Q: Which surface of the mycobacterial lipoprotein LpqH does this nanobody cover?

The target sequence is: MPPGTAQVTINDHALPETHAVKCVPMGSLTAVTTGDSAVGTNAFVSNESALTAKSVNISNLGGFTGSFADGLQGAAGVTLQGYTYTIRGRAEGFDTDNASLRAVGTFTIKVAC

The starting nanobody is: DVQLVESGGGLVQAGGSLRLSCAASGFTFRDYRMYWGRQAPGKGREWVSGISGDGSTTAYASSVKGRFTISRDNAKNTLYLQMNNLKPEDTALYYCVKWGYRYIPEIKFRILIEYWGQGTQVTVSS

A model of the two together, with the target as the first chain:
């Protein structure tokens, strides 16, 4: 993938490629953001030992809002190929348009930093 | 300091009724959608019902629709679940649930998390 691009898939629906990408190193953590706080994703990955996903927030993508947080809810893994992260898992959340409906959101976030 | 305290559980015969309550504090109750969840012994957590902040929209799991009614009293900061025609498979620990942001010190960031109360036991005998 070209640097500065991302592709997000929510519940098996691939969303349009985006260039709204931000990758910020923070010691052993990297903050990976797609979109913005209203419509997008934010993830923290750690390389302190093995590469691991610590959190994923999903805001109003594919009709889903929810999160994965290591040790608290959901599940996720991360791989790195070249400069492209692939963060895949499932988040607990709700249907953004009908928030009385709790949902599980599967996700694949590919981000070329 | 979100606090959710459930009450009203107990032992009841099949076909009977119970009304659960959840006292909420530590947030502006009327602004938040609320949920009931449950967990039967040896099973995963199951969503039961949800209600909007003003109470205008509700949703139910198919297993309880027509038998359970969610409601809220925003003046009393209280969520309710009226459970009618109870069945043995309704036996579970019932939880009041709210979504909220939780600060995670490891990443120095807030993340959206489900808050579950302590639970109230409902046991339905056959």
């Amino acid at each position: 993938m070209p640097p500065g691009t991302a592709q997000v898939t929510i519940n098996d629906h691939a969303l349009p490629e985006t260039h709204a990408v931000k990758c910020v190193p923070m010691g052993s953590l990297t903050a990976v953001t797609t979109g913005d706080s209203a419509v997008g994703t934010n993830a923290f990955v750690s390389n302190e030992s093995a590469l691991t996903a610590k959190s994923v927030n999903i805001s109003n993508l594919g009709g889903f809002t929810g999160s994965f947080a290591d040790g608290l809810q959901g599940a996720a893994g991360v791989t790195l190929q070249g400069y492209t992260y692939t963060i895949r898992g499932r988040a607990e959340g709700f249907d953004t348009d009908n928030a009385s409906l709790r949902a599980v959101g599967t996700f694949t976030i590919k981000v070329a930093c | 300091d979100v606090q959710l305290v459930e009450s009203g559980g107990g032992l009841v015969q099949a076909g009977g009724s119970l009304r659960l309550s959840c006292a909420a504090s530590g947030f502006t109750f009327r602004d938040y959608r609320m949920y009931w969840g449950r967990q039967a012994p040896g099973k995963g957590r199951e969503w039961v019902s949800g209600i909007s902040g003003d109470g205008s929209t509700t949703a139910y799991a198919s297993s309880v629709k027509g038998r359970f009614t969610i409601s809220r009293d925003n003046a009393k900061n209280t969520l309710y679940l009226q459970m009618n025609n109870l069945k043995p498979e309704d036996t579970a620990l019932y939880y009041c649930v709210k979504w909220g942001y939780r600060y995670i010190p490891e990443i120095k960031f807030r993340i959206l998390i489900e808050y579950w109360g302590q639970g109230t036991q409902v046991t339905v005998s056959s």

A: It covers a face of beta strands and the adjoining loops. CDR3 lies across the strands, around the target's Phe44, Asn57 and Ser67, while CDR1, CDR2 and framework Trp47 meet the target loop from Ala99 to Arg102. Numbering is sequential along each chain. All structures and outcomes here are computed predictions, not measurements.

Q: Would swapping the starting design for the Lys108Pro variant improve predicted binding?

A: Yes, it is a predicted improvement, and it is carried forward. In CDR3, Lys108 has no steady target contact, whereas proline rests against the target's Phe44. The binder's Arg110 also gains a backbone hydrogen bond to target Asn57. Proline may both suit the aromatic surface and steady the loop.

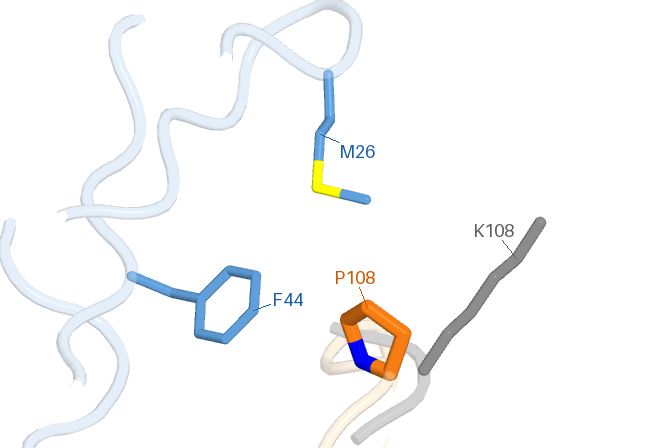
Lys108Pro beside target Met26 and Phe44, with the old side chain gray, the new one orange and target residues blue. Here and below, any dashes link polar atoms that lie close in one sampled model; only those that persist from model to model count as bonds in the text.

Q: Does predicted binding rise after Arg102Asn with Ile111Phe?

A: No, it falls sharply. Beforehand, the binder's Arg102 grazes target Leu72, and its Ile111 sits against target Ser55 and Ala69. The variant cannot be placed reliably. Phenylalanine may be too bulky for the strand face, but either substitution could be responsible.

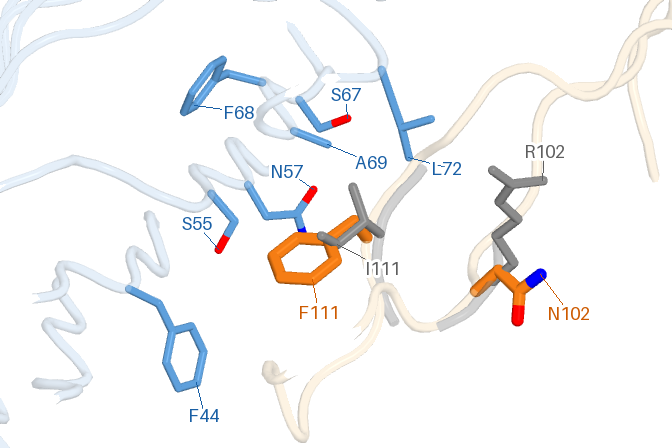
Arg102Asn and Ile111Phe, with target residues including Ser55, Ala69 and Leu72.

Q: Is Arg33Ile predicted to strengthen or weaken binding?

A: It is predicted to strengthen it, and joins Pro108 in the best design so far. Both side chains at this CDR1 position contact target Ala99, whose methyl group plausibly prefers a nonpolar neighbor. The binder's Tyr35 also gains contact with target Arg102, although CDR3 gives up contacts with target Leu72 and Phe94.

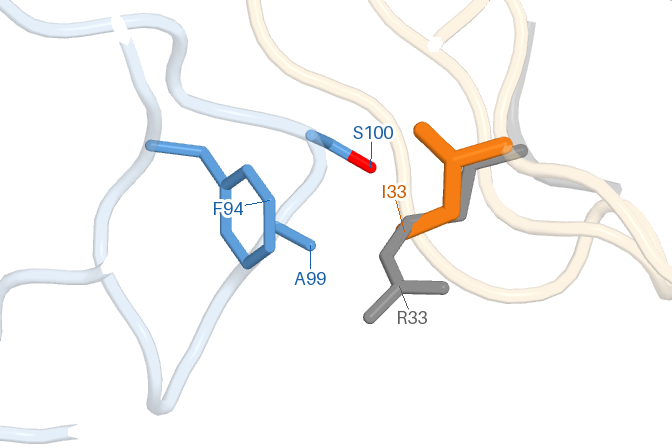
Arg33Ile near target Phe94, Ala99 and Ser100.

Q: Would the Gly50Thr variant improve on the best design so far?

A: No, it is a large predicted setback. Gly50 in CDR2 just brushes target Ser100, and with threonine no dependable binding arrangement emerges. There may be no room for a side chain here.

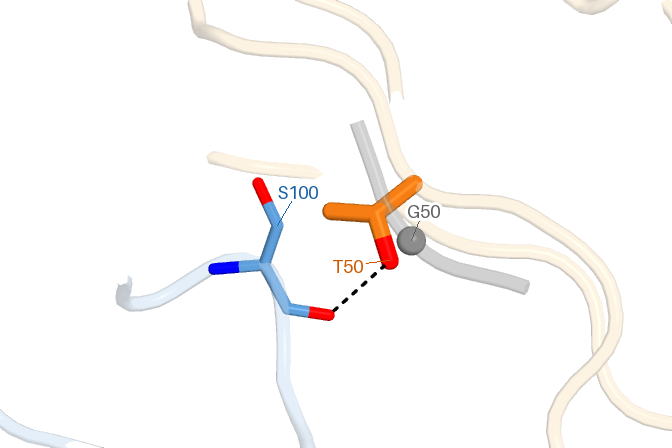
Gly50Thr beside target Ser100.

Q: Does binding rise after Trp99Phe with Ile111Val?

A: Yes, it is predicted to rise greatly, and both are kept. In CDR3, Phe99 retains tryptophan's contacts with target Glu92, Gly93 and Phe94 and adds target Arg102. Val111 only skims the strands, where isoleucine presses on target Ser55 and Ala69, and the binder's Leu112 gains contact with target Thr65. Smaller hydrophobic side chains may let the loop settle better, though neither substitution can be credited alone.

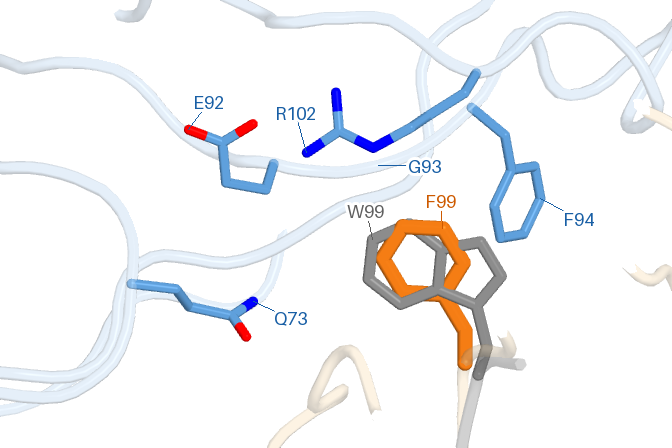
Trp99Phe among target Gln73, Glu92, Gly93, Phe94 and Arg102.

Q: Is Gly50Arg expected to strengthen or weaken binding?

A: It is expected to weaken it severely. Glycine's light touch on target Ser100 gives way to a complex with no reliable arrangement. Since threonine also fares badly, crowding is a likelier explanation than charge alone.

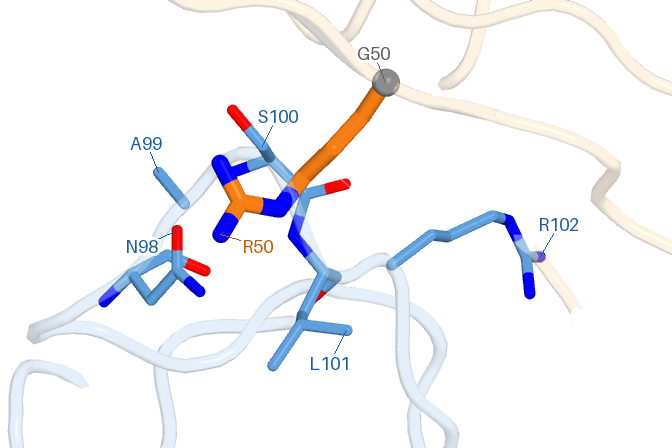
Gly50Arg laid onto the earlier design's pose, beside target residues Asn98 to Arg102.

Q: Would switching to the Ile51Asn variant be an improvement?

A: No, it is predicted to be a lateral change, so Ile51 stays. Either residue at this CDR2 position makes only glancing contact with target Ser100, suggesting that the side chain contributes little to the interface.

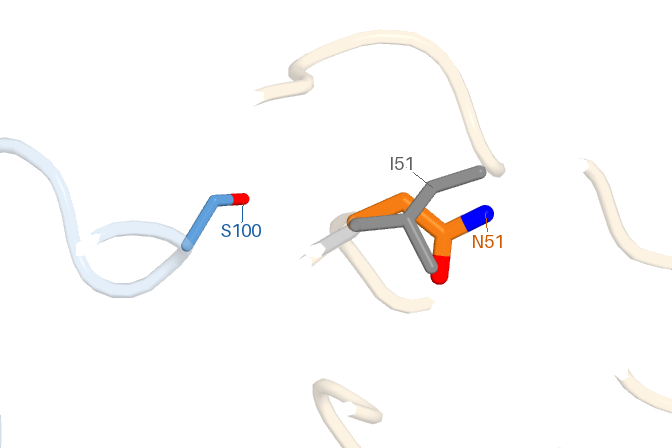
Ile51Asn near target Ser100.

Q: Does modelled binding rise after Val111Thr with Ile113Thr?

A: No, it falls steeply. In CDR3, Val111 lightly touches the target's strands and Ile113 skims target Ala69, Leu72 and Gln73. With both threonines, the binder's placement becomes uncertain. Nonpolar character may matter at one or both positions despite their light contacts.

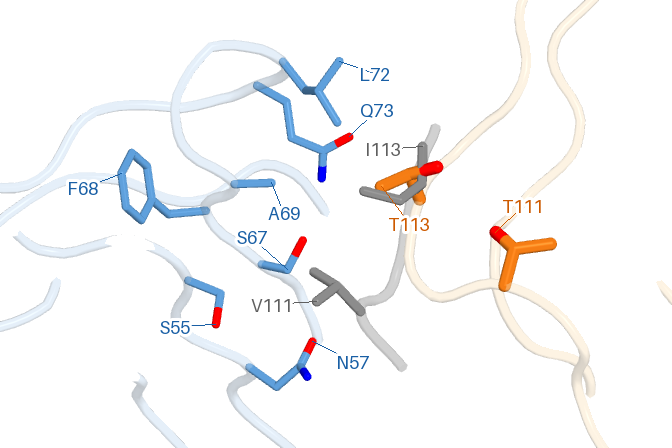
Val111Thr and Ile113Thr laid onto the earlier design's pose, with target residues including Ser55, Ala69 and Gln73.

Q: Is Gly50Arg with Phe99Tyr predicted to strengthen or weaken binding?

A: It is predicted to weaken it greatly. Beforehand, the binder's Gly50 lies by target Ser100, and its Phe99 rests on target Glu92 to Phe94 and Arg102. The variant has no trustworthy pose to compare. Gly50Arg is very damaging alone, so the effect of tyrosine remains unknown.

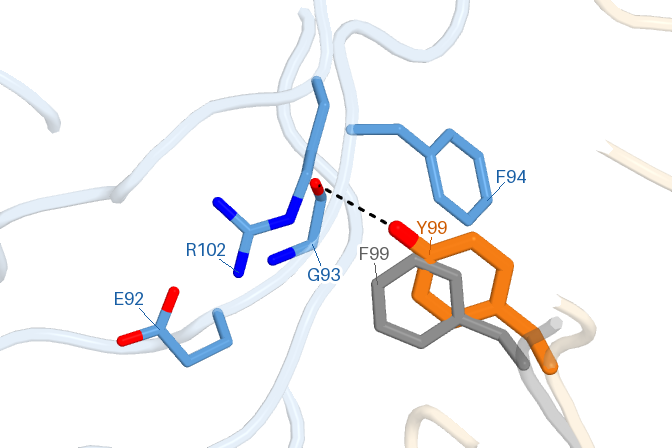
Phe99Tyr beside target Glu92, Gly93, Phe94 and Arg102.

Q: Would Tyr35Pro with Phe109Tyr improve on the best design so far?

A: No, the prediction is a major setback. Tyr35 in CDR1 hydrogen bonds to the backbone of target Ala99 and lies against target Ala99, Ser100 and Arg102. Proline holds none of these contacts, and the binder's Ser52 and Thr57 lose their backbone hydrogen bonds to target Ser100. In CDR3, Tyr109 keeps phenylalanine's contacts with target Asn42 and Phe44. That points toward Tyr35Pro, although no variant isolates it.

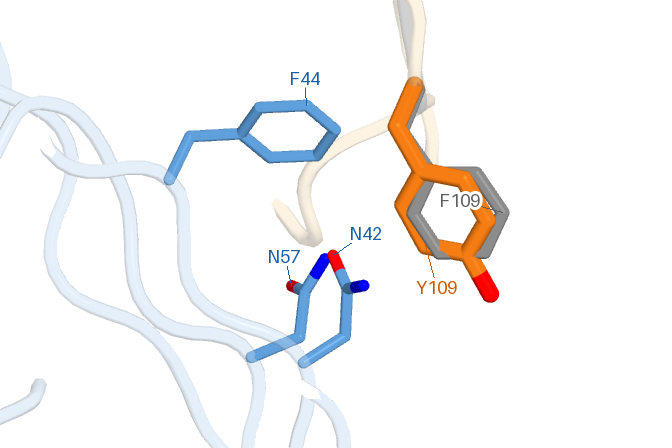
Phe109Tyr near target Asn42, Phe44 and Asn57.

Q: Does binding rise after Tyr101Arg?

A: No, predicted binding stays flat, and Tyr101 remains. Both residues at this CDR3 position scarcely reach target Asn57, which may explain why the added charge matters so little.

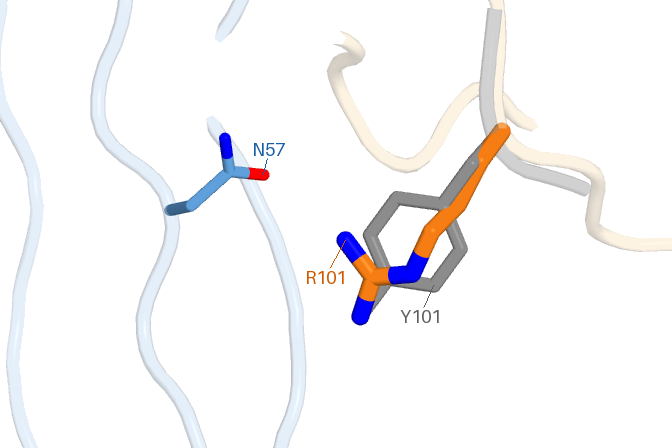
Tyr101Arg near target Asn57.

Q: Is Ile33Arg predicted to strengthen or weaken binding?

A: It is predicted to weaken it, so Ile33 stays. The restored arginine touches target Phe94 as well as Ala99, but the binder's Ala59 loses contact with target Leu101. Isoleucine is thus favored in both backgrounds, perhaps because a compact nonpolar side chain seats the target loop better.

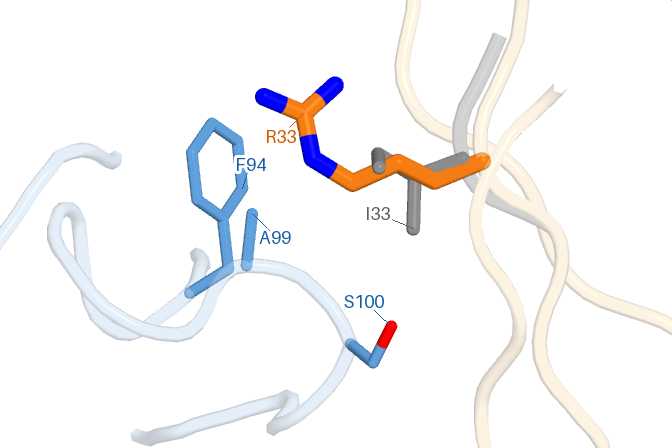
Ile33Arg beside target Phe94, Ala99 and Ser100.

Q: Would swapping in the Ile104Trp variant improve the design?

A: No, it is a large predicted setback. Ile104 in CDR3 only brushes the target, while tryptophan lies against target Ala69 and Leu72 and hydrogen bonds to the backbone of target Asp70. The binder's Ile107 loses contact with target Leu29, hinting that the ring displaces the loop, but the contacts do not explain so large a drop.

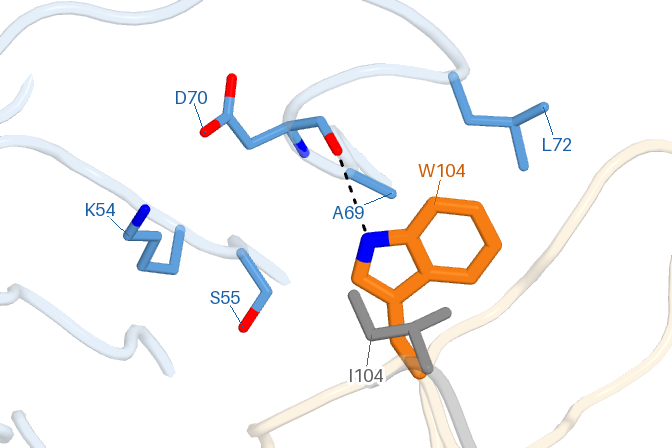
Ile104Trp among target Lys54, Ser55, Ala69, Asp70 and Leu72.

Q: Does computed binding rise after Thr57Ser?

A: No, it stays level, and Thr57 is retained. Serine keeps this CDR2 position's backbone hydrogen bond to target Ser100 and adds a hydrogen bond to target Asn98. The new bond may merely replace one with water.

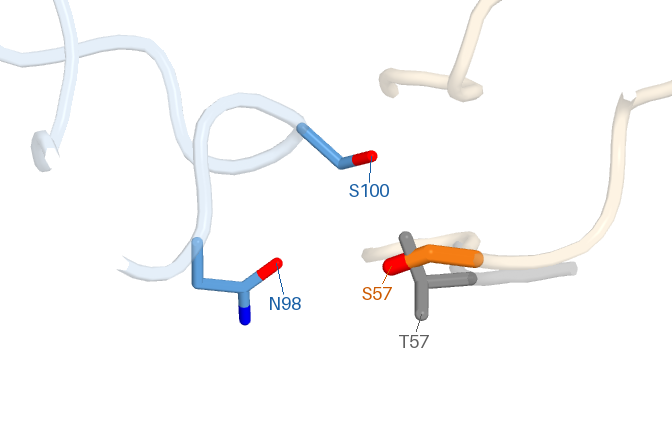
Thr57Ser beside target Asn98 and Ser100.

Q: Is Ile51Pro expected to strengthen or weaken binding?

A: It is expected to weaken it greatly. The position's faint contact shifts from target Ser100 to Ala99, and the binder's Tyr35 no longer rests on target Ser100. Because asparagine is tolerated here, proline probably distorts the backbone supporting CDR2.

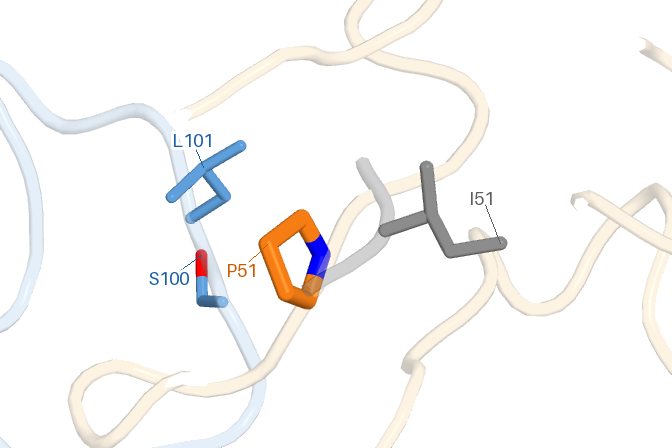
Ile51Pro near target Ser100 and Leu101.

Q: Would the Arg110Gln variant improve on the best design so far?

A: No, the predicted change is lateral, and Arg110 stays. Both residues bond to target Asn57 through the CDR3 backbone, an interaction that should depend little on the side chain.

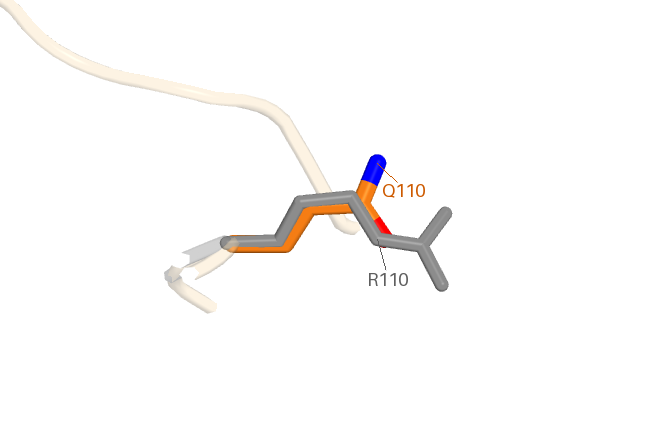
Arg110Gln, with no target residue close enough to be drawn.

Q: Which design is best overall?

A: The one carrying Arg33Ile, Trp99Phe, Lys108Pro and Ile111Val. It is predicted to bind far better than the start, with a confidently modelled interface.

Its sequence is: DVQLVESGGGLVQAGGSLRLSCAASGFTFRDYIMYWGRQAPGKGREWVSGISGDGSTTAYASSVKGRFTISRDNAKNTLYLQMNNLKPEDTALYYCVKFGYRYIPEIPFRVLIEYWGQGTQVTVSS

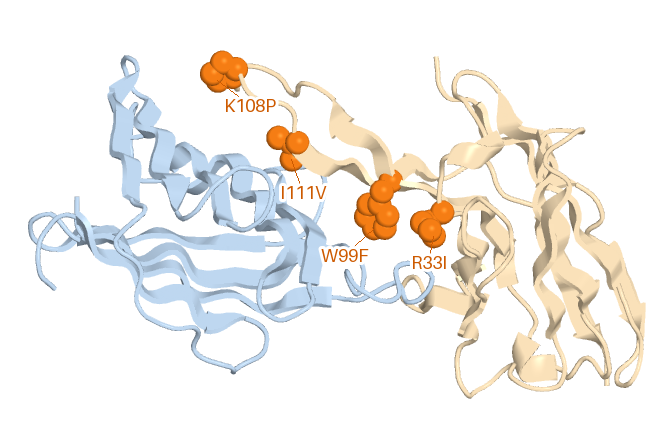
The final complex, with the target pale blue, the binder pale orange and the side chains that differ from the start as orange spheres.

Q: What does this target want from a binder?

A: The predictions favor a nonpolar CDR3 patch of Ile107, Pro108 and Phe109 around target Phe44, followed by backbone hydrogen bonds from binder positions 110, 112 and 114 to target Asn57, Ser67 and Gln73. They also favor the smaller hydrophobic pairing of Phe99 and Val111 in the binder. The target loop from Ala99 to Arg102 is held by the binder's nonpolar Ile33, aromatic Tyr35 and Trp47, the CDR2 backbone and a salt bridge from Glu114, with glycine preferred at binder position 50.

In the binder, the predictions disfavor arginine at 33, threonine or arginine at 50, proline at 51 and tryptophan at 104. They also disfavor Arg102Asn with Ile111Phe, Val111Thr with Ile113Thr, and Tyr35Pro with Phe109Tyr, each judged only as a pair. On this surface, a compact fit appears to matter more than extra contacts.